# Side-chain substitutions in a nanobody modelled against RadC

The target is the DNA repair protein RadC from Alcaligenaceae, or possibly one domain of it. The site combines a helical face (Arg3, Val6, Val7, Asp9, Phe10, Ser13, Leu14), a strand (Ile35 to His37) and loop residues including Met1, Gln33 and Leu34. All structures and binding outcomes here are computed, and none has been measured.

Target sequence: MNRPAVVRDFCISLLSHEVVEKCLLLLVNTRHQLIHHEEASRGTLNQTAVYPREIAATALRHNAWGVILAHNHPSGLAQPSLADIQLTQQLRRGLALLDIRLVDHIIVAGATAISLAELGKL

Starting nanobody: QVQLVETGGGLVQPGGSLRLSCTASGFTLDIIVMTWYRQAPGKQRELVAVILSDDDYRNYTDSVRGRFTISRDNTKNMVYLQMNSLKPEDTAVYYCNVNLTDSWGQGTQVTVSS

Here is the predicted structure of the unmutated complex.
């Protein structure tokens, strides 16, 4: 099993039963090993809930090379919204200025997960 | 780099028990996530159980909930899977994983057959 599948399974295990939107931040090193995870927000994702400045500060504290963002859709529909895509691209650009890679954004709906990287939406 | 060794598999009758062990070596980072996966012949590998080191969170795939218990021994960098009430459907090669790496050991075969 490759790393994207391992990451998706982990995200499903943590988010599949959440009844509100919850956002997780996963930090990885250059060897693609998980070095830190935390809850970044609860509630509907928007620019005030997931802010590049805060993510960057956390990534720098842990000497992270990359960031994986994950959140759930309590509706059970995994398709990313336009807002999800726009937020993701804004975060990627902001983090890139600090040489921090946005590796992926995973959306969990029930027992399934979608990778925005695989969809070409980063 | 990271080496994972799974042991404890074997042949058991339905209803029996086995305890799997996983030793992680060559690891320079704190271990913060440990998981067990299994892969039956002709099937995709599936996550079985997860344990987080920082809050003792544990979760299981539905088919094993209540029968399998994941645990850890931080002093020995070991993770365990206690498997009770085994069913033929649990027959698979079992793998452990740490910190979501793409490094895998050889796995340990569990066969549940009468």
């Amino acid at each position: 099993m490759n790393r994207p599948a391992v990451v998706r399974d982990f995200c499903i295990s943590l988010l599949s039963h959440e009844v509100v939107e919850k956002c997780l931040l996963l930090l990885v090193n250059t060897r693609h090993q998980l070095i830190h995870h935390e809850e970044a927000s609860r509630g509907t994702l928007n620019q005030t809930a997931v802010y590049p400045r805060e993510i960057a500060a956390t990534a720098l504290r842990h000497n992270a090379w990359g960031v994986i963002l994950a959140h759930n859709h309590p509706s059970g529909l995994a398709q990313p919204s336009l807002a999800d895509i726009q937020l993701t691209q804004q975060l990627r650009r902001g983090l890139a200025l600090l040489d921090i890679r946005l590796v992926d954004h995973i959306i969990v709906a029930g027992a399934t997960a979608i990778s925005l990287a695989e969809l070409g939406k980063l | 780099q990271v080496q994972l060794v799974e042991t404890g598999g074997g042949l058991v009758q339905p209803g029996g028990s086995l305890r799997l062990s996983c030793t992680a070596s060559g690891f320079t980072l704190d271990i913060i996530v440990m998981t067990w996966y299994r892969q039956a012949p002709g099937k995709q590998r599936e996550l079985v159980a997860v344990i987080l080191s920082d809050d003792d969170y544990r979760n299981y795939t539905d088919s094993v909930r209540g029968r399998f218990t994941i645990s850890r021994d931080n002093t020995k960098n070991m993770v365990y899977l206690q498997m009770n009430s085994l069913k033929p459907e649990d027959t698979a090669v079992y793998y452990c994983n740490v910190n979501l790496t793409d490094s895998w050991g050889q796995g340990t075969q569990v066969t549940v057959s009468s």

Numbering is sequential along each chain and follows no antibody scheme. Each step makes substitutions in the working design, the best nanobody so far, and is compared with it.

## 1. I32T+N99M

Ile32 in CDR1 packs against target Leu34, Ile35 and His36, while Asn99 in CDR3 hydrogen-bonds to the Leu34 backbone. Per the model, I32T+N99M probably impairs recognition severely. No reliable complex emerges. Lost nonpolar packing, lost hydrogen bonding or both could be responsible.

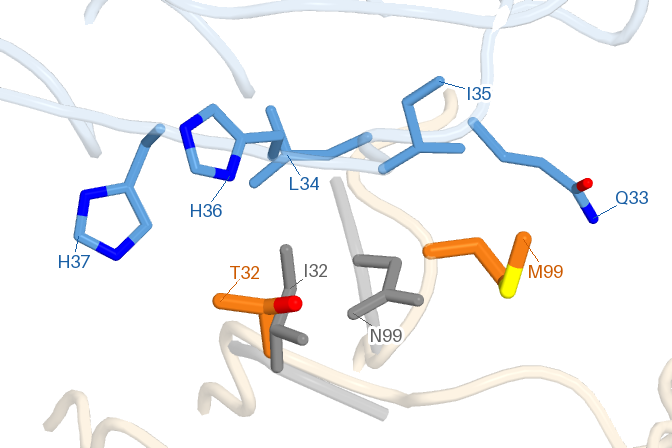
I32T+N99M near target Gln33 to His37, with old side chains gray, new ones orange and target residues blue. Here and below, any dashes link polar atoms that lie close in one sampled model; the text goes by what most predictions agree on, which may be fewer bonds.

## 2. N97F

Asn97 in CDR3 only grazes target Val6. The binder with N97F is predicted to fall far short of the working design. Its placement becomes uncertain, suggesting that this lightly engaged position lacks room for an aromatic ring.

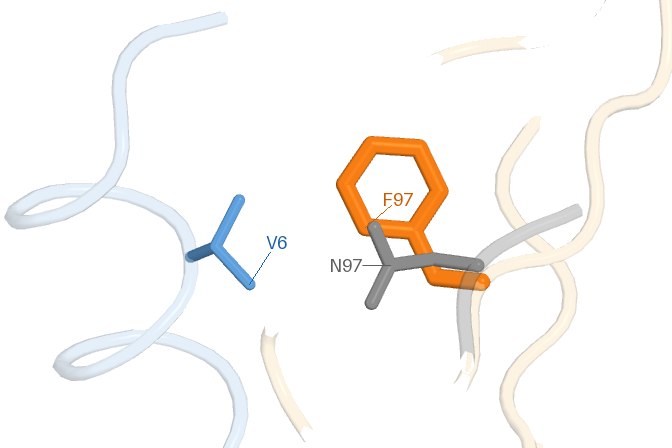
N97F beside target Val6.

## 3. V50I+N59Q+L100S

In CDR2, Val50 touches target Phe10 and Asn59 hydrogen-bonds to the Ser13 backbone; Leu100 in CDR3 contacts target Val6, Phe10 and Leu34. Introducing these substitutions sharply decreases predicted affinity. The model finds no convincing pose. Small, polar serine seems poorly suited to that hydrophobic patch, but its effect is not isolated.

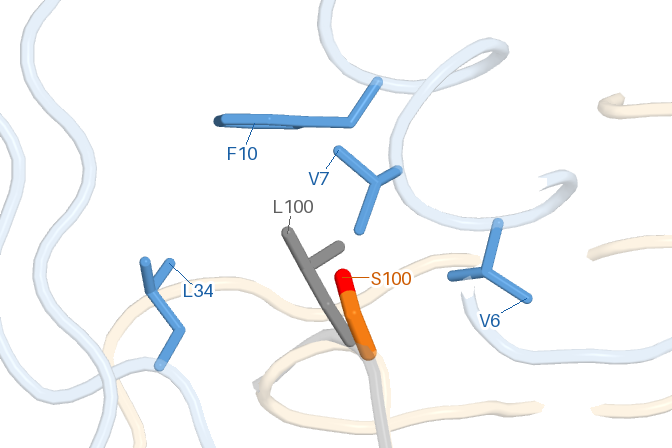
L100S overlaid on the earlier pose, with target Val6, Val7, Phe10 and Leu34.

## 4. N99M

Asn99 bonds to the backbone of target Leu34 through both its main chain and its side chain. In the model, N99M alone probably does great harm to recognition. The binding mode is no longer well defined, plausibly because methionine cannot replace the amide's hydrogen bonding. This substitution could by itself account for step 1.

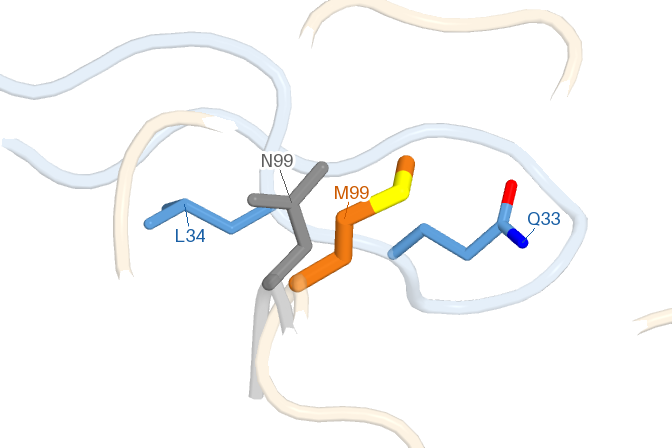
N99M overlaid on the earlier pose, with target Gln33 and Leu34.

## 5. N99T+D102L

Asn99 holds the backbone of target Leu34, and Asp102 in CDR3 forms a salt bridge with target Arg3. The binder with N99T+D102L underperforms the working design in the prediction. It docks differently, with Thr99 brushing target Arg53 and Leu102 against target Leu97. Removing these polar anchors together may release the original orientation.

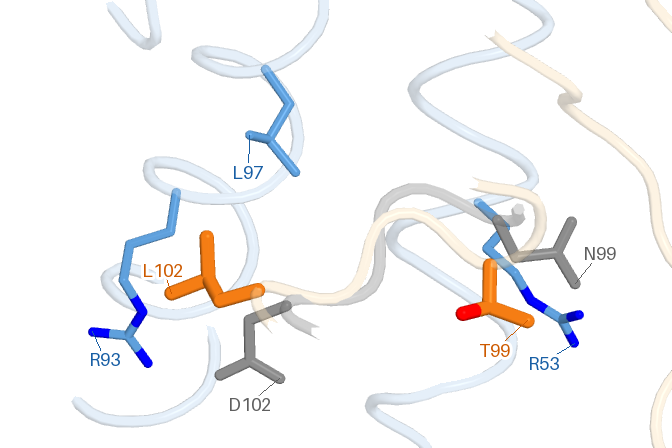
N99T+D102L near target Arg53, Arg93 and Leu97, with the old binder overlaid on the new pose.

## 6. F27Q+L52Q+T101H

Phe27 in CDR1 makes no persistent target contact, Leu52 in CDR2 rests on target Phe10 and His37, and Thr101 in CDR3 meets target Gln33. Introducing the three substitutions greatly lowers computed affinity. No dependable pose remains. Glutamine may cover the aromatic pair poorly, or Phe27 may support its own loop; the causes cannot be separated.

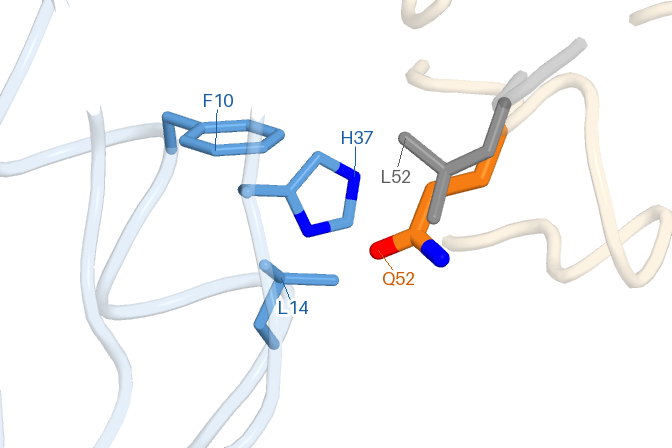
L52Q with target Phe10, Leu14 and His37.

## 7. L29F+L52R

Leu29 in CDR1 contacts target Gln33 and Ile35, and Leu52 contacts target Phe10 and His37. The model indicates that L29F+L52R probably weakens recognition drastically. Phe29 makes no lasting contact, while Arg52 leaves Phe10 to lie on target His36 and His37, bonding to the His37 backbone. Binder Leu100 gains target Val7, but the Ile32 contact with His36 and the Asp102 salt bridge disappear. These losses apparently outweigh the gains.

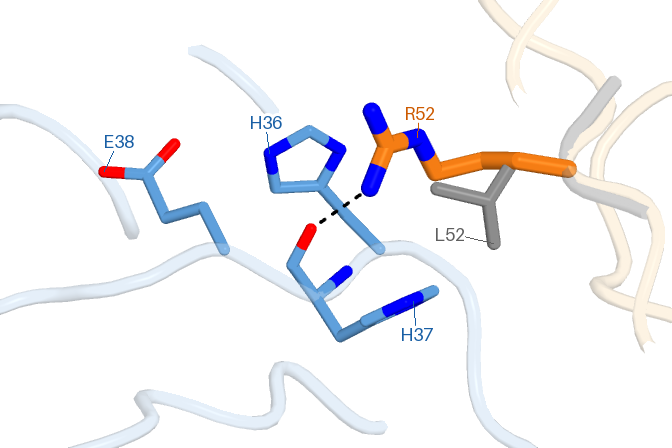
L52R near target His36, His37 and Glu38, with the old binder overlaid on the new pose.

## 8. L100E

Leu100 sits among target Val6, Phe10 and Leu34. The binder with L100E is expected to bind far more weakly than the working design. It cannot be placed reliably, probably because burying a carboxylate among nonpolar side chains costs hydration without supplying a charged partner.

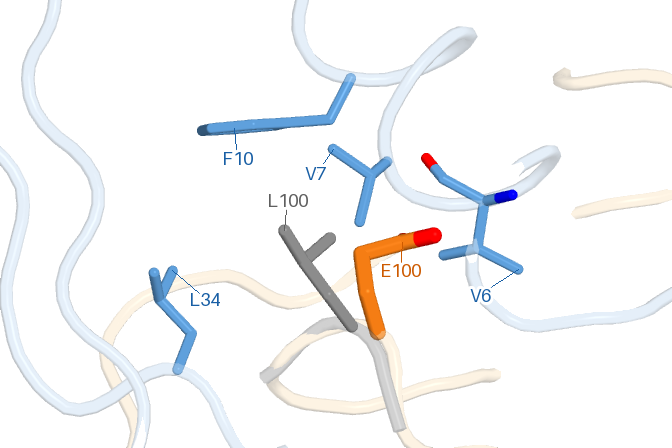
L100E overlaid on the earlier pose, with target Val6, Val7, Phe10 and Leu34.

## 9. N59L+T101Y

Asn59 hydrogen-bonds to the backbone of target Ser13, and Thr101 lies against target Gln33. Introducing N59L+T101Y causes a large drop in predicted affinity. The complex is left unresolved. Leucine cannot make the side-chain hydrogen bond and tyrosine may crowd CDR3, but neither is tested alone.

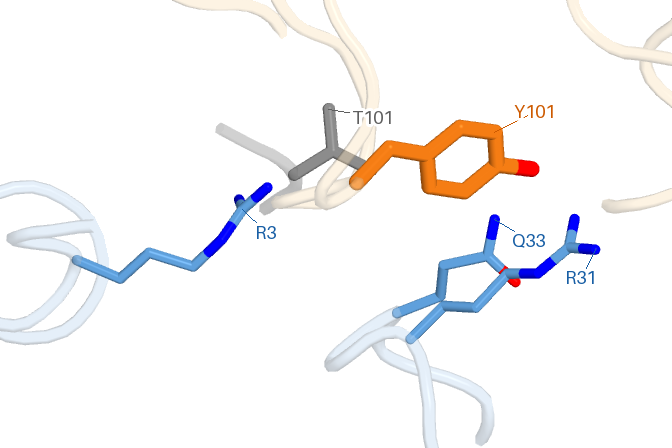
T101Y with target Arg3, Arg31 and Gln33.

## 10. L100Y+D102S

Leu100 covers target Val6, Phe10 and Leu34, while Asp102 pairs with target Arg3. Per the model, L100Y+D102S probably disrupts recognition badly. No trustworthy arrangement is found. Tyrosine may be too bulky for the patch, and serine lacks the charge for a salt bridge.

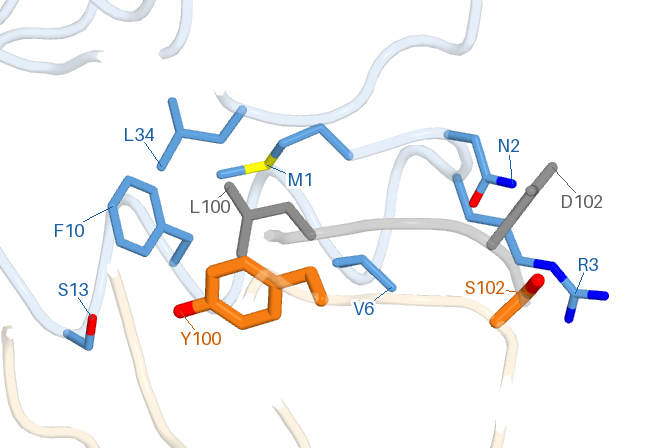
L100Y+D102S near target Arg3, Val6, Phe10 and Leu34.

## 11. L52T

Leu52 packs against target Phe10 and His37. The binder with L52T is predicted to outbind the working design, and replaces it. Thr52 keeps both partners. Elsewhere, framework Tyr37 gains a hydrogen bond to target Asp9, Leu100 reaches target Val7, and framework Trp104 packs on target Met1. The shorter side chain may let the whole binding face settle closer.

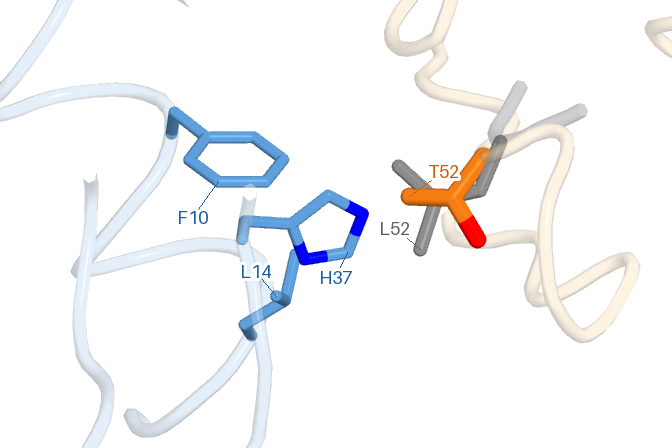
L52T with target Phe10, Leu14 and His37.

## 12. I32V+S53T+N59F

Ile32 contacts target Leu34 to His36, Ser53 in CDR2 has no regular partner, and Asn59 bonds to the backbone of target Ser13. Introducing these substitutions increases predicted affinity, and all three are carried forward. Val32 retains Leu34 and Ile35, Thr53 remains unengaged, and Phe59 trades the hydrogen bond for packing on Ser13. Binder Asn99 both bonds to and packs against Leu34. A closer fit along the strand or the added ring may help, although no single substitution can be credited.

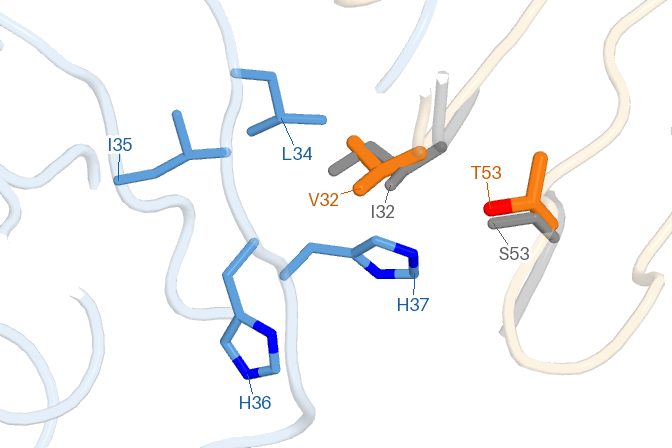
I32V+S53T near target Leu34 to His37.

## 13. Y57R+L100R

Tyr57 in CDR2 bonds to the backbone of target Ser13 and packs on Leu14; Leu100 now contacts target Val6, Val7, Phe10 and Leu34. According to the model, Y57R+L100R probably damages recognition heavily. The pose becomes indeterminate. Both substitutions bring charge to hydrophobic surfaces, a likely mismatch.

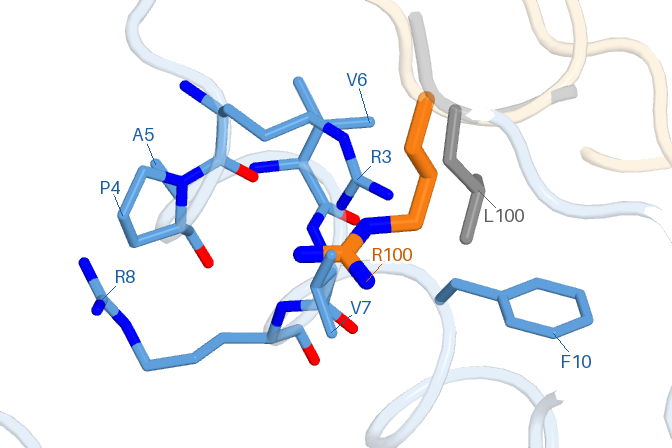
L100R overlaid on the earlier pose, with target Arg3 to Arg8 and Phe10.

## 14. L29P+R58T

Binder Leu29 by now only skims target Asn29, Gln33 and Ile35, and Arg58 in CDR2 has no stable target contact. The binder with L29P+R58T surpasses the working design in predicted binding and takes its place. Neither new residue engages the target consistently, so contacts do not explain the gain. Proline might restrain CDR1 in a useful shape.

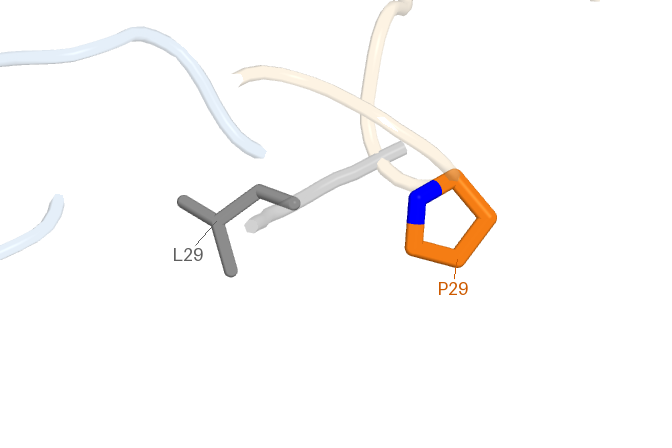
L29P with the old binder overlaid on the new pose and no target residue near enough to draw.

## 15. V50I+L100I

Val50 touches target Phe10, and Leu100 occupies the patch of target Val6, Val7, Phe10 and Leu34. Introducing V50I+L100I reduces modelled affinity by a wide margin. Both isoleucines keep these partners, while binder Tyr37 adds target Val6 and Tyr57 adds packing on target Ser13. The contacts therefore offer no explanation, though extra bulk or altered branching could strain the fit around Phe10.

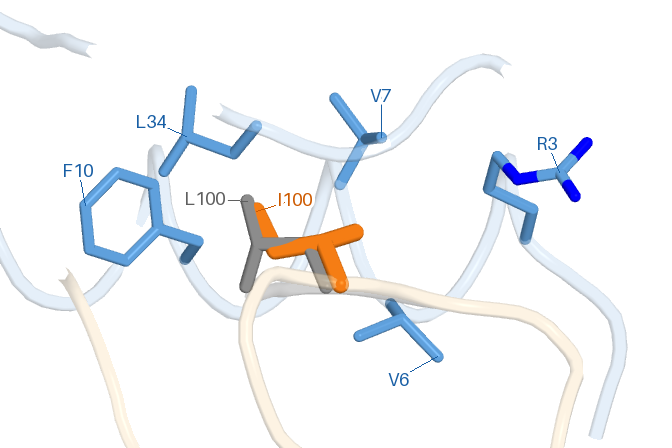
L100I with target Arg3, Val6, Val7, Phe10 and Leu34.

## 16. Y57F+F59L

Tyr57 bonds to the backbone of target Ser13 and touches Leu14, while Phe59 packs on Ser13. Per the model, Y57F+F59L probably compromises recognition severely. Phe57 keeps Leu14 but loses the hydrogen bond, and Leu59 touches Ser13 and Leu14. The missing hydroxyl is a plausible cause, as is the loss of the ring at 59.

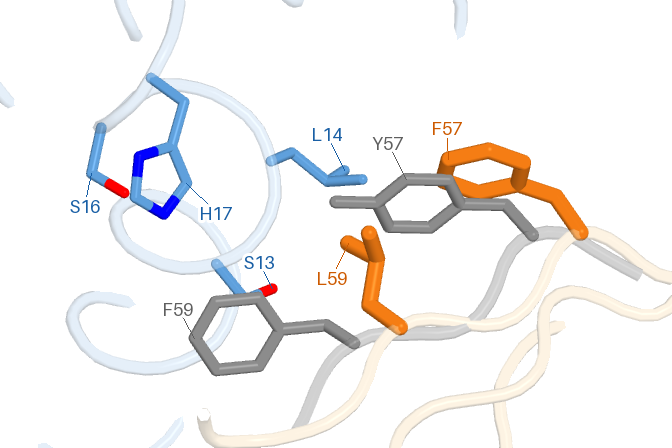
Y57F+F59L with target Ser13, Leu14, Ser16 and His17.

## 17. T52K+N97Q+L100K

Thr52 contacts target Phe10 and His37, Asn97 lightly touches target Val6, and Leu100 lies in the hydrophobic patch. The binder with these substitutions is predicted to trail far behind the working design. No consistent docking is obtained. Charged lysines near Phe10 are likely contributors, and the role of Gln97 is unknown.

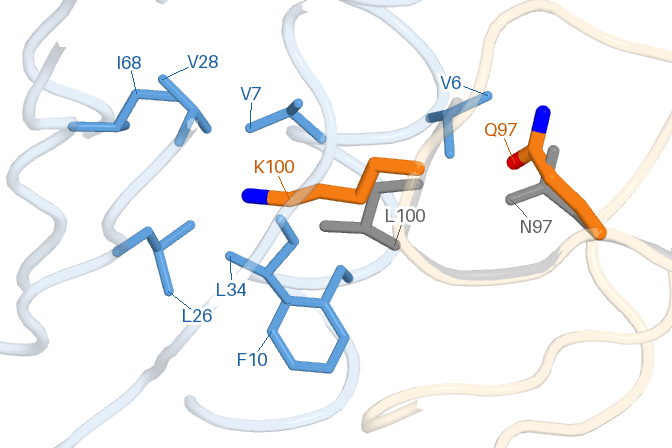
N97Q+L100K overlaid on the earlier pose, near target Val6, Val7, Phe10 and Leu34.

## 18. N99A+L100A

Asn99 bonds to and packs against target Leu34, and Leu100 spans target Val6, Val7, Phe10 and Leu34. Introducing N99A+L100A steeply decreases computed affinity. The binder shifts, leaving Ala99 on target Asp9 and Ile12 and Ala100 just reaching Asp9. Methyl groups presumably supply neither the hydrogen bonding nor the bulk that located CDR3.

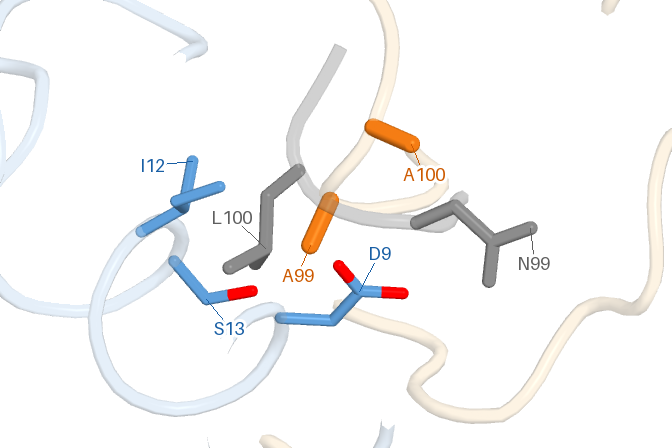
N99A+L100A near target Asp9, Ile12 and Ser13, with the old binder overlaid on the new pose.

## The resulting design

The best design comes from step 14 and carries L29P+I32V+L52T+S53T+R58T+N59F. It is predicted to bind far better than the starting nanobody, with a confidently modelled interface.

Final sequence: QVQLVETGGGLVQPGGSLRLSCTASGFTPDIVVMTWYRQAPGKQRELVAVITTDDDYTFYTDSVRGRFTISRDNTKNMVYLQMNSLKPEDTAVYYCNVNLTDSWGQGTQVTVSS

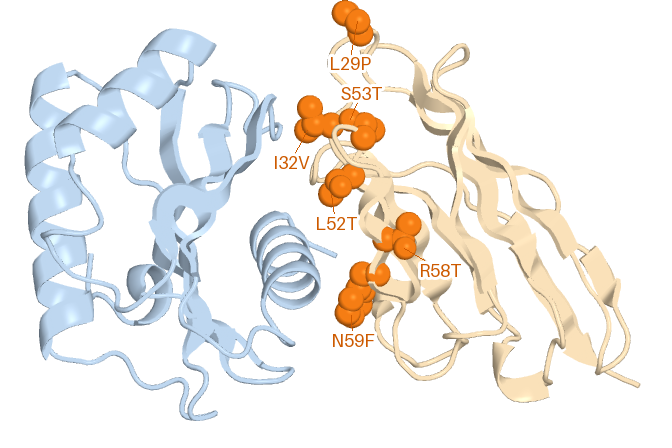
The final complex, with the target pale blue, the binder pale orange and side chains that differ from the start as orange spheres.

## What the predictions favor at this site

The predictions favor close nonpolar coverage of target Val6, Val7, Phe10 and Leu34, centred on binder Leu100 and supported by Val33 and Val50. Every variant replacing Leu100 fares far worse, although only glutamate is tested alone. Beside target Phe10 and His37, a compact threonine at binder position 52 is preferred to leucine.

Polar contacts surround this core. The favored design keeps Asn99 on the backbone of target Leu34, Tyr57 on the backbone of Ser13, and acidic Asp102 against Arg3, with Asn99 the best supported by a single substitution. Framework Tyr37 and Trp104 add hydrogen bonds to target Asp9 and Met1. Val32 on the strand, Phe59 over Ser13, and Pro29, Thr53 and Thr58 outside the contact surface are favored only as parts of combinations.

The predictions argue against charge in the hydrophobic patch, a bulky ring at binder position 97, and loss of the side chains that bond to the target backbone. Even conservative exchanges around Phe10 can be costly, and additional contacts do not guarantee better predicted binding.